The target is the bacterial regulatory protein RecX, known for modulating the recombinase RecA. The site addressed by this nanobody was a mostly helical surface with adjoining loops, a mix of hydrophobic and charged residues.

Target sequence: MNKQTEYQNIFDKVIKFATLRPRSIKEIERYFNRKKTVKGVQKQLFNKLKSLGLVDDKEFARWWVDQRLTFRPKGERLLRNELRIKGISEDIISTVFEEKNVINEQKKIATNIMSKKVNQYNNLPMNKARKRAYSLLLRRGFDWDIAREVIDEFLDKK

Starting nanobody: EVQLVESGGGLVQPGGSLRLSCVGSGRGNSSYTMGWYRQAPGQEPEFLARIFDPGATRYADSVKGRFTISRDLAKSTVYLQMDYLKPEDTAVYYCNAISSPKSGIAWGQGTQVTVSS

Predicted complex (target, then binder):
């Protein structure tokens, strides 16, 4: 086997990885590291992936936020941390959060989570119900002020 | 090998719309991603949009909000809906198909889009 055949084999594998779903730059770099890809080959393949529209951190972040807000609702802090782990810059995160109104949607999202859990609190003393509700919303990544507003609306009015 | 044919190009006034089609033939496997690109004379090719196998889409910033990629799996066809066209959208438009691992990358011959008053 020659170097051109090895390049094509790595290309075929990374293409499969990059076409299953949008990928971040960091995810592609980690893939090359797992495959022990030589730096020169990594650069060539990365440039090819970019030219094919398979790698873009801003578009990855847009897709990630849409997926999480639709199918795995969570608060702004956890969502931001997930994007940081994926290697997305703070500038991109801030831009995408502004575009998607992530902060303005926090109360609606937290309210929806609470509506699905309210039955677990029906027979608890109010203090206990509030503590459990706070623990849930804070673990899901919501700010204290949002959690308080939502819990007050759900538990104090009921 | 996969062969791709683009169609739907033509002359349109600024602010107008066109819908491009990219029809594939000769495919043995179905799992792939398809994308749209354009090239104006003397320019480098520009990525426009891609639709991934699970249905996720990606757009270049230059066309986001104006162009929409979609597909009809039964017809082996990918579409590019282009709205609010501008003179700078004038180019030859190409589609490609990227499938793993045997087929590699297939390109169409292109279709001309001209936006002029």
């Amino acid at each position: 086997m020659n170097k051109q055949t090895e390049y094509q084999n790595i290309f075929d594998k990374v293409i499969k990885f990059a076409t299953l779903r949008p990928r971040s730059i960091k995810e592609i770099e980690r893939y090359f590291n797992r495959k022990k890809t030589v730096k020169g080959v990594q650069k060539q393949l990365f440039n090819k992936l970019k030219s094919l529209g398979l790698v873009d951190d801003k578009e990855f972040a847009r897709w990630w936020v849409d997926q999480r807000l639709t199918f795995r609702p969570k608060g702004e802090r956890l969502l931001r941390n997930e994007l940081r782990i994926k290697g997305i810059s703070e500038d991109i995160i801030s831009t995408v959060f502004e575009e998607k109104n992530v902060i303005n949607e926090q109360k609606k999202i937290a309210t929806n989570i609470m509506s699905k859990k309210v039955n677990q609190y029906n027979n608890l003393p109010m203090n206990k119900a509030r503590k459990r509700a706070y623990s849930l919303l804070l673990r899901r990544g919501f700010d204290w002020d949002i959690a308080r507003e939502v819990i007050d609306e759900f538990l104090d009015k009921k | 090998e996969v062969q791709l044919v683009e169609s739907g190009g033509g002359l349109v006034q600024p602010g107008g719309s066109l819908r491009l089609s990219c029809v594939g033939s000769g495919r043995g496997n179905s799992s792939y991603t398809m994308g749209w690109y354009r090239q104006a004379p003397g320019q480098e090719p520009e990525f426009l949009a891609r639709i991934f196998d699970p249905g996720a889409t990606r757009y270049a910033d230059s066309v986001k909000g104006r162009f929409t990629i979609s597909r009809d799996l039964a017809k082996s066809t990918v579409y590019l809906q282009m709205d609010y066209l501008k003179p700078e959208d004038t180019a030859v438009y190409y589609c490609n198909a990227i499938s793993s691992p045997k087929s590699g990358i297939a390109w169409g011959q292109g279709t001309q889009v001209t936006v002029s008053s």

All structures were predicted, and every binding outcome was computed from those models rather than measured. Numbering is sequential along each chain, with no antibody scheme, and residues are the binder's unless assigned to the target.

In the starting model, F52 in CDR2 lay against target T19, R21, P22 and L54, while T33 and I98 also met target T19. Y37 and R50 hydrogen-bonded to the backbone of target L52. R58, D61 and K64 formed salt bridges with target D56, R62 and E59, respectively. Each variant was built on the current lead and compared with it, beginning with this design.

K102→T in CDR3 left predicted affinity about the same. The lysine had no steady partner, and threonine only grazed target D12, so there was probably little to gain or lose. The swap was not kept.

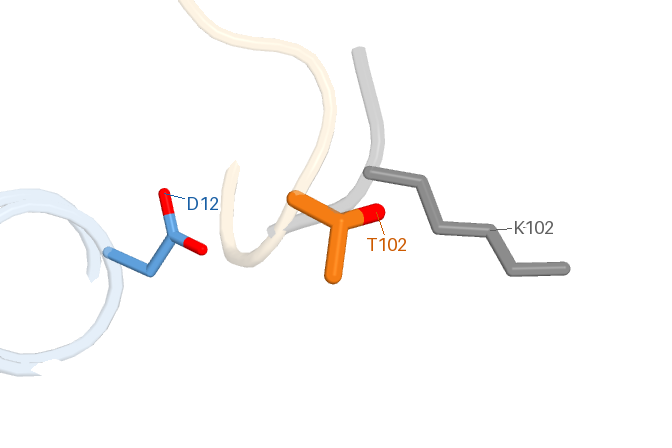
K102→T near target D12, with the old side chain in gray, the new one in orange and the target in blue. In every panel, a dashed line is a polar contact in that particular model; the text goes by what most predictions agree on, which may be fewer bonds.

R50→G + S100→Y was expected to reduce affinity and was dropped. R50 in CDR2 had bonded to the backbone of target L52 and leaned on target L54, whereas S100 in CDR3 only brushed target K16. The variant could not be placed confidently. Glycine cannot replace arginine's side-chain contacts, but the added bulk at 100 may also have mattered.

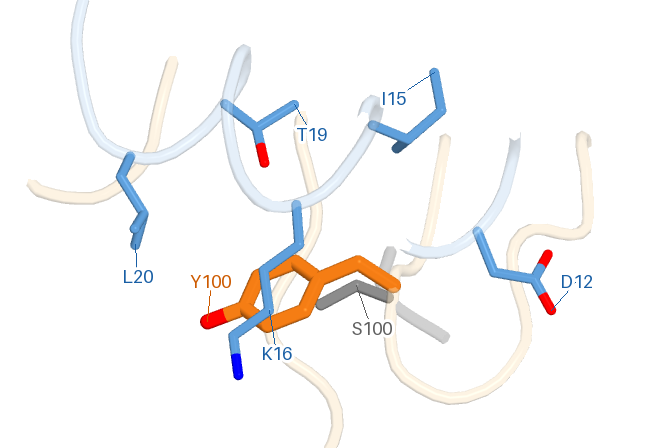
S100→Y with target D12, I15, K16, T19 and L20.

I98→V in CDR3 lowered expected affinity, leaving the starting design as the current lead. Isoleucine had rested on target T19, and with valine no reliable binding arrangement emerged. Valine is just one carbon smaller, which suggests that reach mattered in this hydrophobic contact.

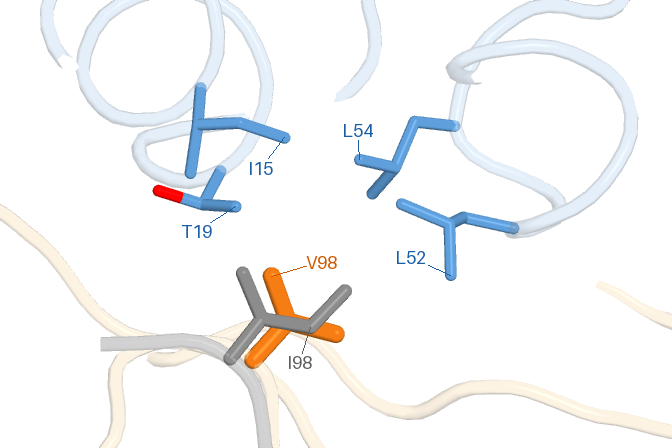
I98→V with target I15, T19, L52 and L54.

P54→N in CDR2 was expected to enhance affinity and became the current lead. Proline had hardly reached target L20. Asparagine made a backbone-to-backbone hydrogen bond with it and lay against target R21. Next door, D53 gained a backbone pairing with target T19 and packing against target T19 and L20, although R58 lost its salt bridge to target D56 and some packing. Proline has no backbone NH and restricts the chain's shape, so its removal plausibly let CDR2 line up with the target's main chain.

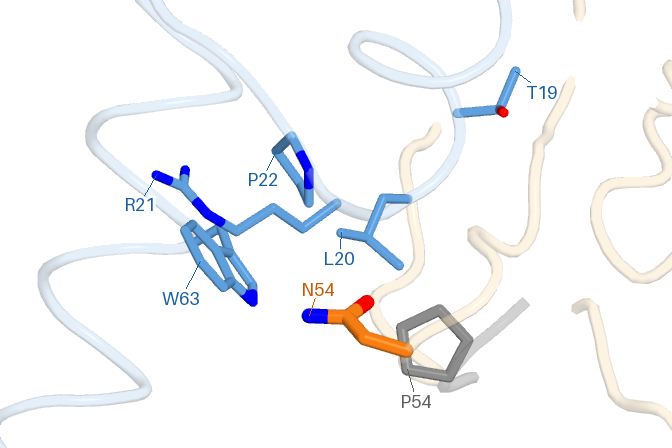
P54→N beside target T19, L20, R21 and P22.

With F52→Y + A56→P, both in CDR2, predicted affinity fell sharply, and the pair was discarded. Tyrosine kept the contacts with target T19, R21 and P22 but lost target L54. Alanine had sat against target P22 and W63, while proline only skimmed the latter. D53 lost its backbone bond and packing, though R50 gained a bond to the backbone of target G53. Either the extra hydroxyl or the rigid proline could have pulled the loop out of alignment.

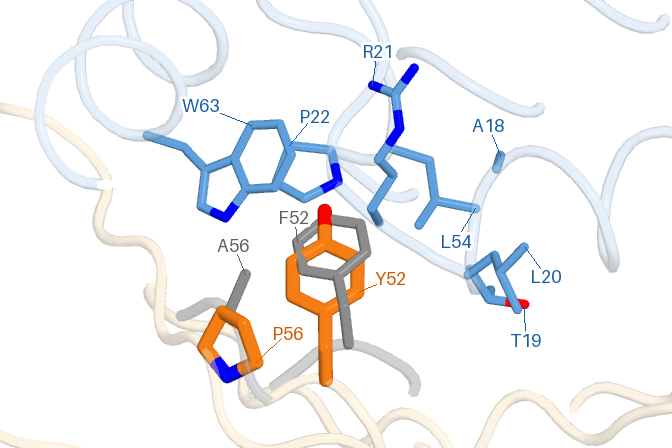
F52→Y + A56→P with target T19, R21, P22, L54 and W63.

Y59→W + I105→S was expected to reduce affinity greatly and was not carried forward. Position 59 in CDR2 made only glancing contact with target E59 either way. In CDR3, I105 had covered target L52, and serine found no steady partner. The bond from Y37 to target L52 and the salt bridge from K64 to target E59 also went, while R58 regained its bridge to target D56 and S100 bonded to the backbone of target D12. Uncovering the leucine is a reasonable explanation, though neither swap was tried alone.

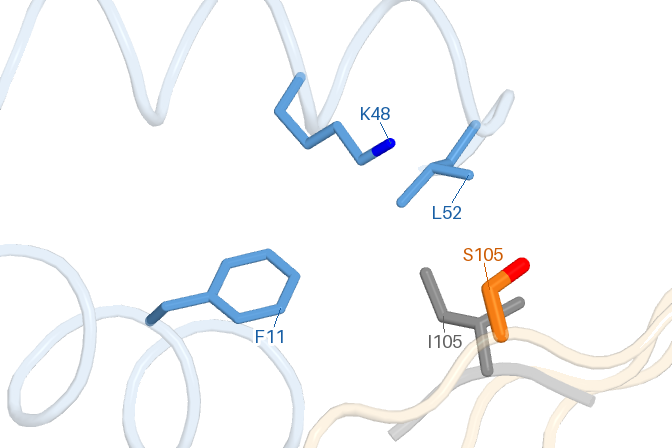
I105→S with target F11, K48 and L52.

N54→Y + I105→Y brought a large drop in expected affinity, so the current lead stood. N54 had paired with the backbone of target L20 and touched target R21, and I105 had met target L52. The variant's placement was too uncertain to assign new contacts. An aromatic ring may have been too bulky at either position.

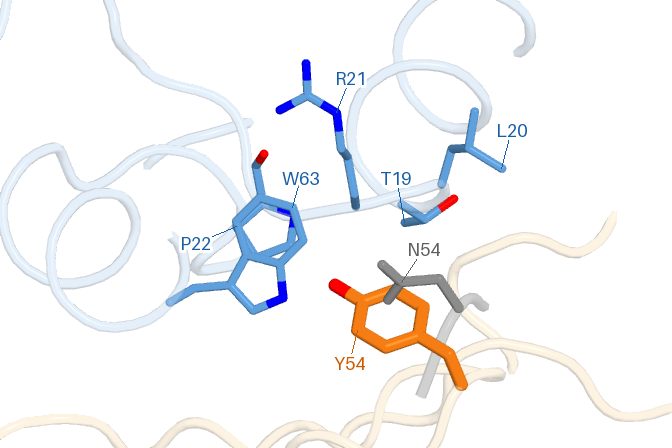
N54→Y with target L20, R21, P22 and W63.

For N54→W + I98→V, the prediction was much weaker binding, and neither swap was kept. No dependable complex replaced the one in which N54 met target L20 and R21 and I98 met target I15, T19 and L52. Valine had already been unfavorable alone in the starting design, so tryptophan cannot take all the blame.

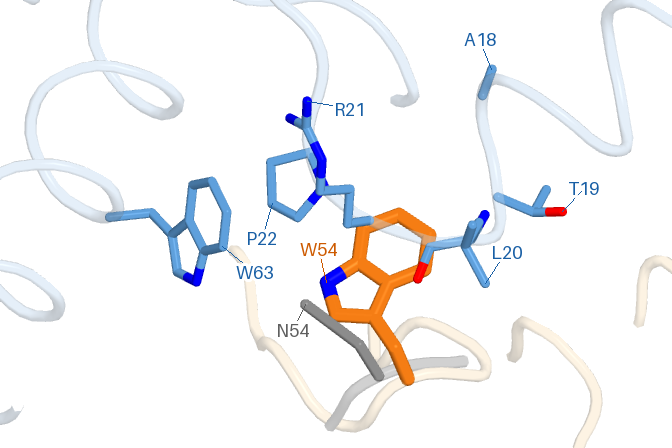
N54→W near target L20, R21 and W63, with the variant laid onto the earlier design's pose.

R58→K in CDR2 was expected to reduce affinity and was set aside. Arginine had bonded to the backbone of target G53 and rested against target E59. Lysine did the same, and added packing against target G53 and D56 and a salt bridge to that aspartate. These contacts do not explain the loss.

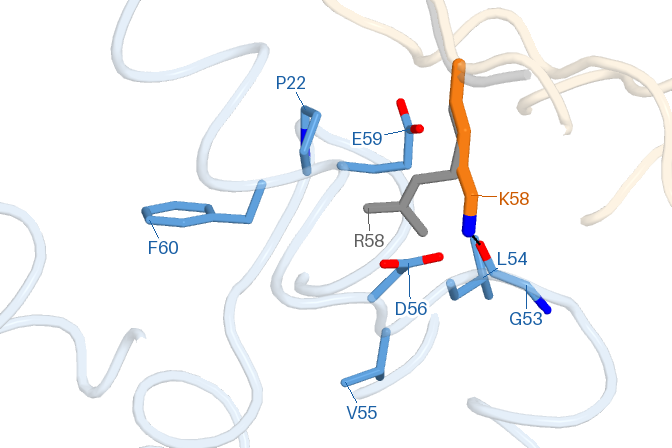
R58→K with target G53, D56 and E59.

N54→W + Y59→R cut predicted affinity steeply and was discarded. N54 had been paired with target L20, and Y59 had only grazed target E59; the variant gave no trustworthy arrangement to compare. Every variant with an aromatic residue at 54 had now fared badly, which hints at limited room, but each also carried another swap.

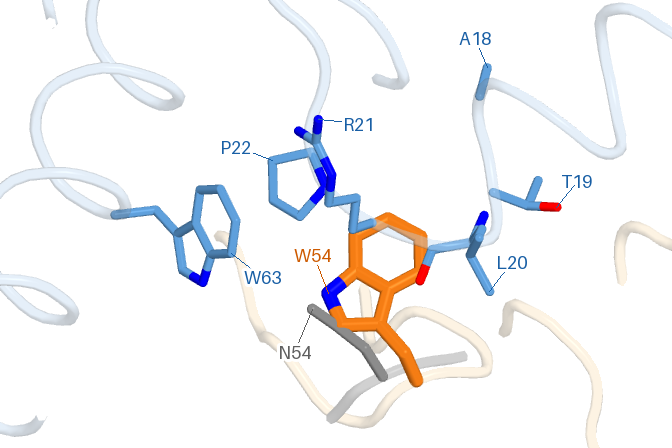
N54→W overlaid on the earlier design's pose, alongside target T19, L20, R21 and P22.

D53→V + S103→A was expected to enhance affinity, and both swaps joined N54 in the current lead. Valine preserved the backbone bond to target T19 and the packing against target T19 and L20. In CDR3, S103 had lacked a steady contact, but alanine settled against target F11, D12 and I15, with its backbone bonding to that aspartate. R58 also gained packing against target D56, and K64 against target R62. An uncharged side chain beside a leucine and a methyl group on a hydrophobic helix face both make chemical sense, though their contributions cannot be separated.

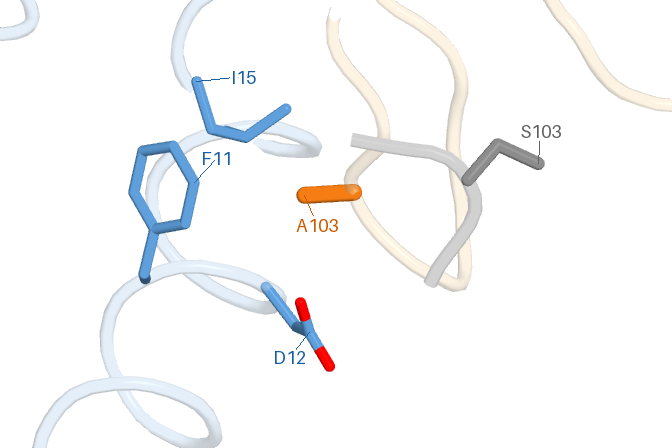
S103→A with target F11, D12 and I15, the old binder laid onto the new pose.

K102→T, made on this new background, reduced expected affinity and was not kept. Both residues merely brushed target D12. Elsewhere, A103 lost its bond to target D12, Y37 lost one to the backbone of target S51, and I98 parted from target L54. A formerly neutral swap may have become costly because the neighboring residue now engaged the target.

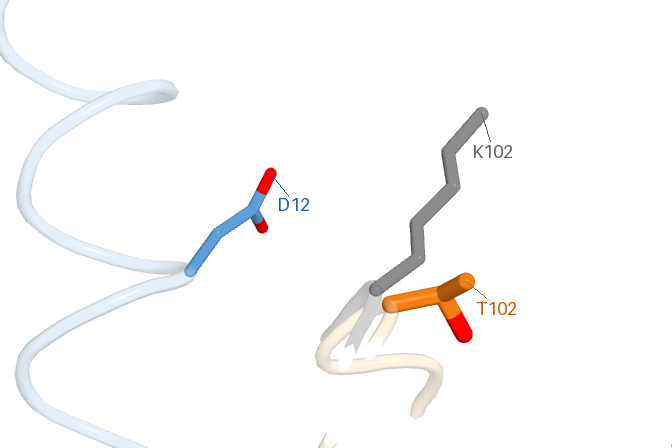
K102→T beside target D12.

R58→T + P101→I made no appreciable difference to predicted affinity, so the current lead was unchanged. Threonine kept contact with target E59 but gave up arginine's bond to target G53 and its salt bridge to target D56. In CDR3, proline's faint contact with target D12 disappeared. F52 gained target L20 and the Y59 backbone bonded to target E59, while Y37 and A103 lost their bonds to target S51 and D12, respectively. Gains and losses may have cancelled.

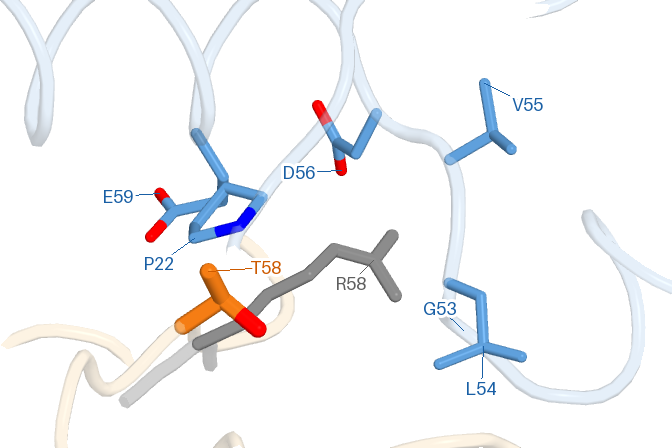
R58→T with target G53, D56 and E59.

R58→Y + I98→K was expected to reduce affinity severely and was dropped. Tyrosine lay against target P22, D56, E59 and F60 without arginine's polar bonds. Isoleucine had contacted target I15, T19, L52 and L54, of which lysine retained only the first. Further along CDR3, S100 lost target K16, and A103 lost target F11 and its bond to target D12. A charge in that hydrophobic patch is a likely cause, although the tyrosine may have contributed.

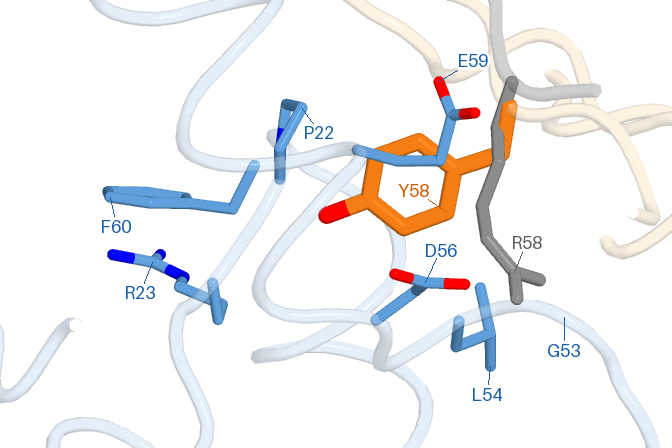
R58→Y with target P22, D56, E59 and F60.

After F52→W + A103→Y, modelled affinity was far lower, and the current lead stayed. Tryptophan kept phenylalanine's contacts and added a bond to the backbone of target A18. Tyrosine lost all of alanine's hold on target F11, D12 and I15. In the framework, Y37 lost its bond to target S51 and its packing against target L52, and F47 came off target G53. This points toward a poor fit at 103, but the larger ring at 52 could also have shifted the binder.

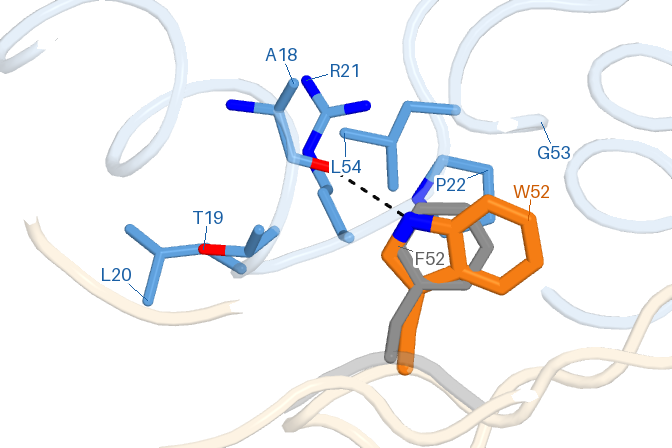
F52→W with target A18, T19, R21, P22 and L54.

T33→A + R58→T was expected to enhance affinity and became the current lead. In CDR1, alanine touched target T19 just as threonine had. T58 gave up arginine's contacts with target G53 and D56 and sat against target P22 and E59. As in the earlier T58 variant, F52 gained target L20 and the Y59 backbone bonded to target E59, but here Y37 and A103 kept their bonds. Shorter side chains may have let CDR2 settle closer, though neither swap was isolated.

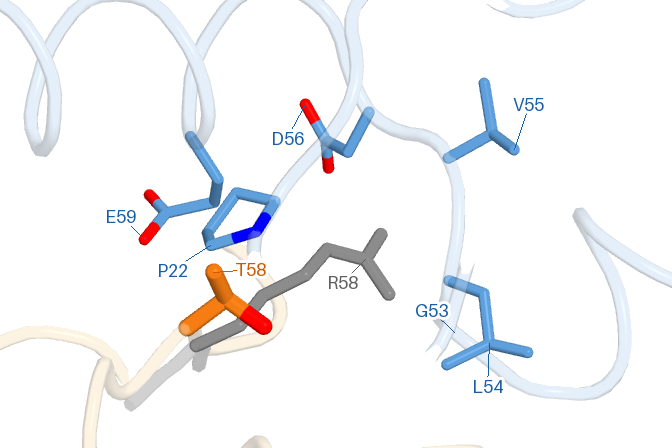
R58→T among target P22, G53, D56 and E59.

That variant was the best overall, carrying T33→A + D53→V + P54→N + R58→T + S103→A. Its interface was confidently modelled, and its expected affinity was far above that of the starting design.

Final nanobody: EVQLVESGGGLVQPGGSLRLSCVGSGRGNSSYAMGWYRQAPGQEPEFLARIFVNGATTYADSVKGRFTISRDLAKSTVYLQMDYLKPEDTAVYYCNAISSPKAGIAWGQGTQVTVSS

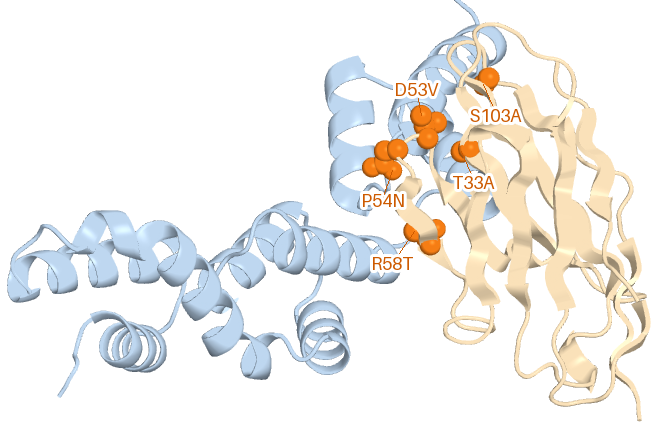
The whole final complex, with the target in pale blue, the binder in pale orange and the side chains that differ from the start as orange spheres.

For this target, the predictions favored a CDR2 running closely along target T19 to P22, with phenylalanine at 52, valine and asparagine at 53 and 54 pairing backbone to backbone, and alanine at 56 against target P22 and W63. In CDR3 they favored nonpolar side chains sized to the patch around target F11, I15 and L52: isoleucine at 98 and 105, and alanine at 103, with lysine retained at 102. Y37 and R50 supplied hydrogen bonds to the backbone around target L52, while D61 and K64 matched the charges of target R62 and E59. Alanine at 33 and threonine at 58 were favored as a pair, and the salt bridge to target D56 was dispensable.

The clearest things to avoid were proline at 54, valine at 98, lysine at 58 and, once its neighbor was engaged, threonine at 102. On the weaker evidence of paired swaps, the predictions also disfavored glycine at 50, larger rings at 52, aromatics at 54, 58 or 103, proline at 56, a charge at 98, and serine or tyrosine at 105.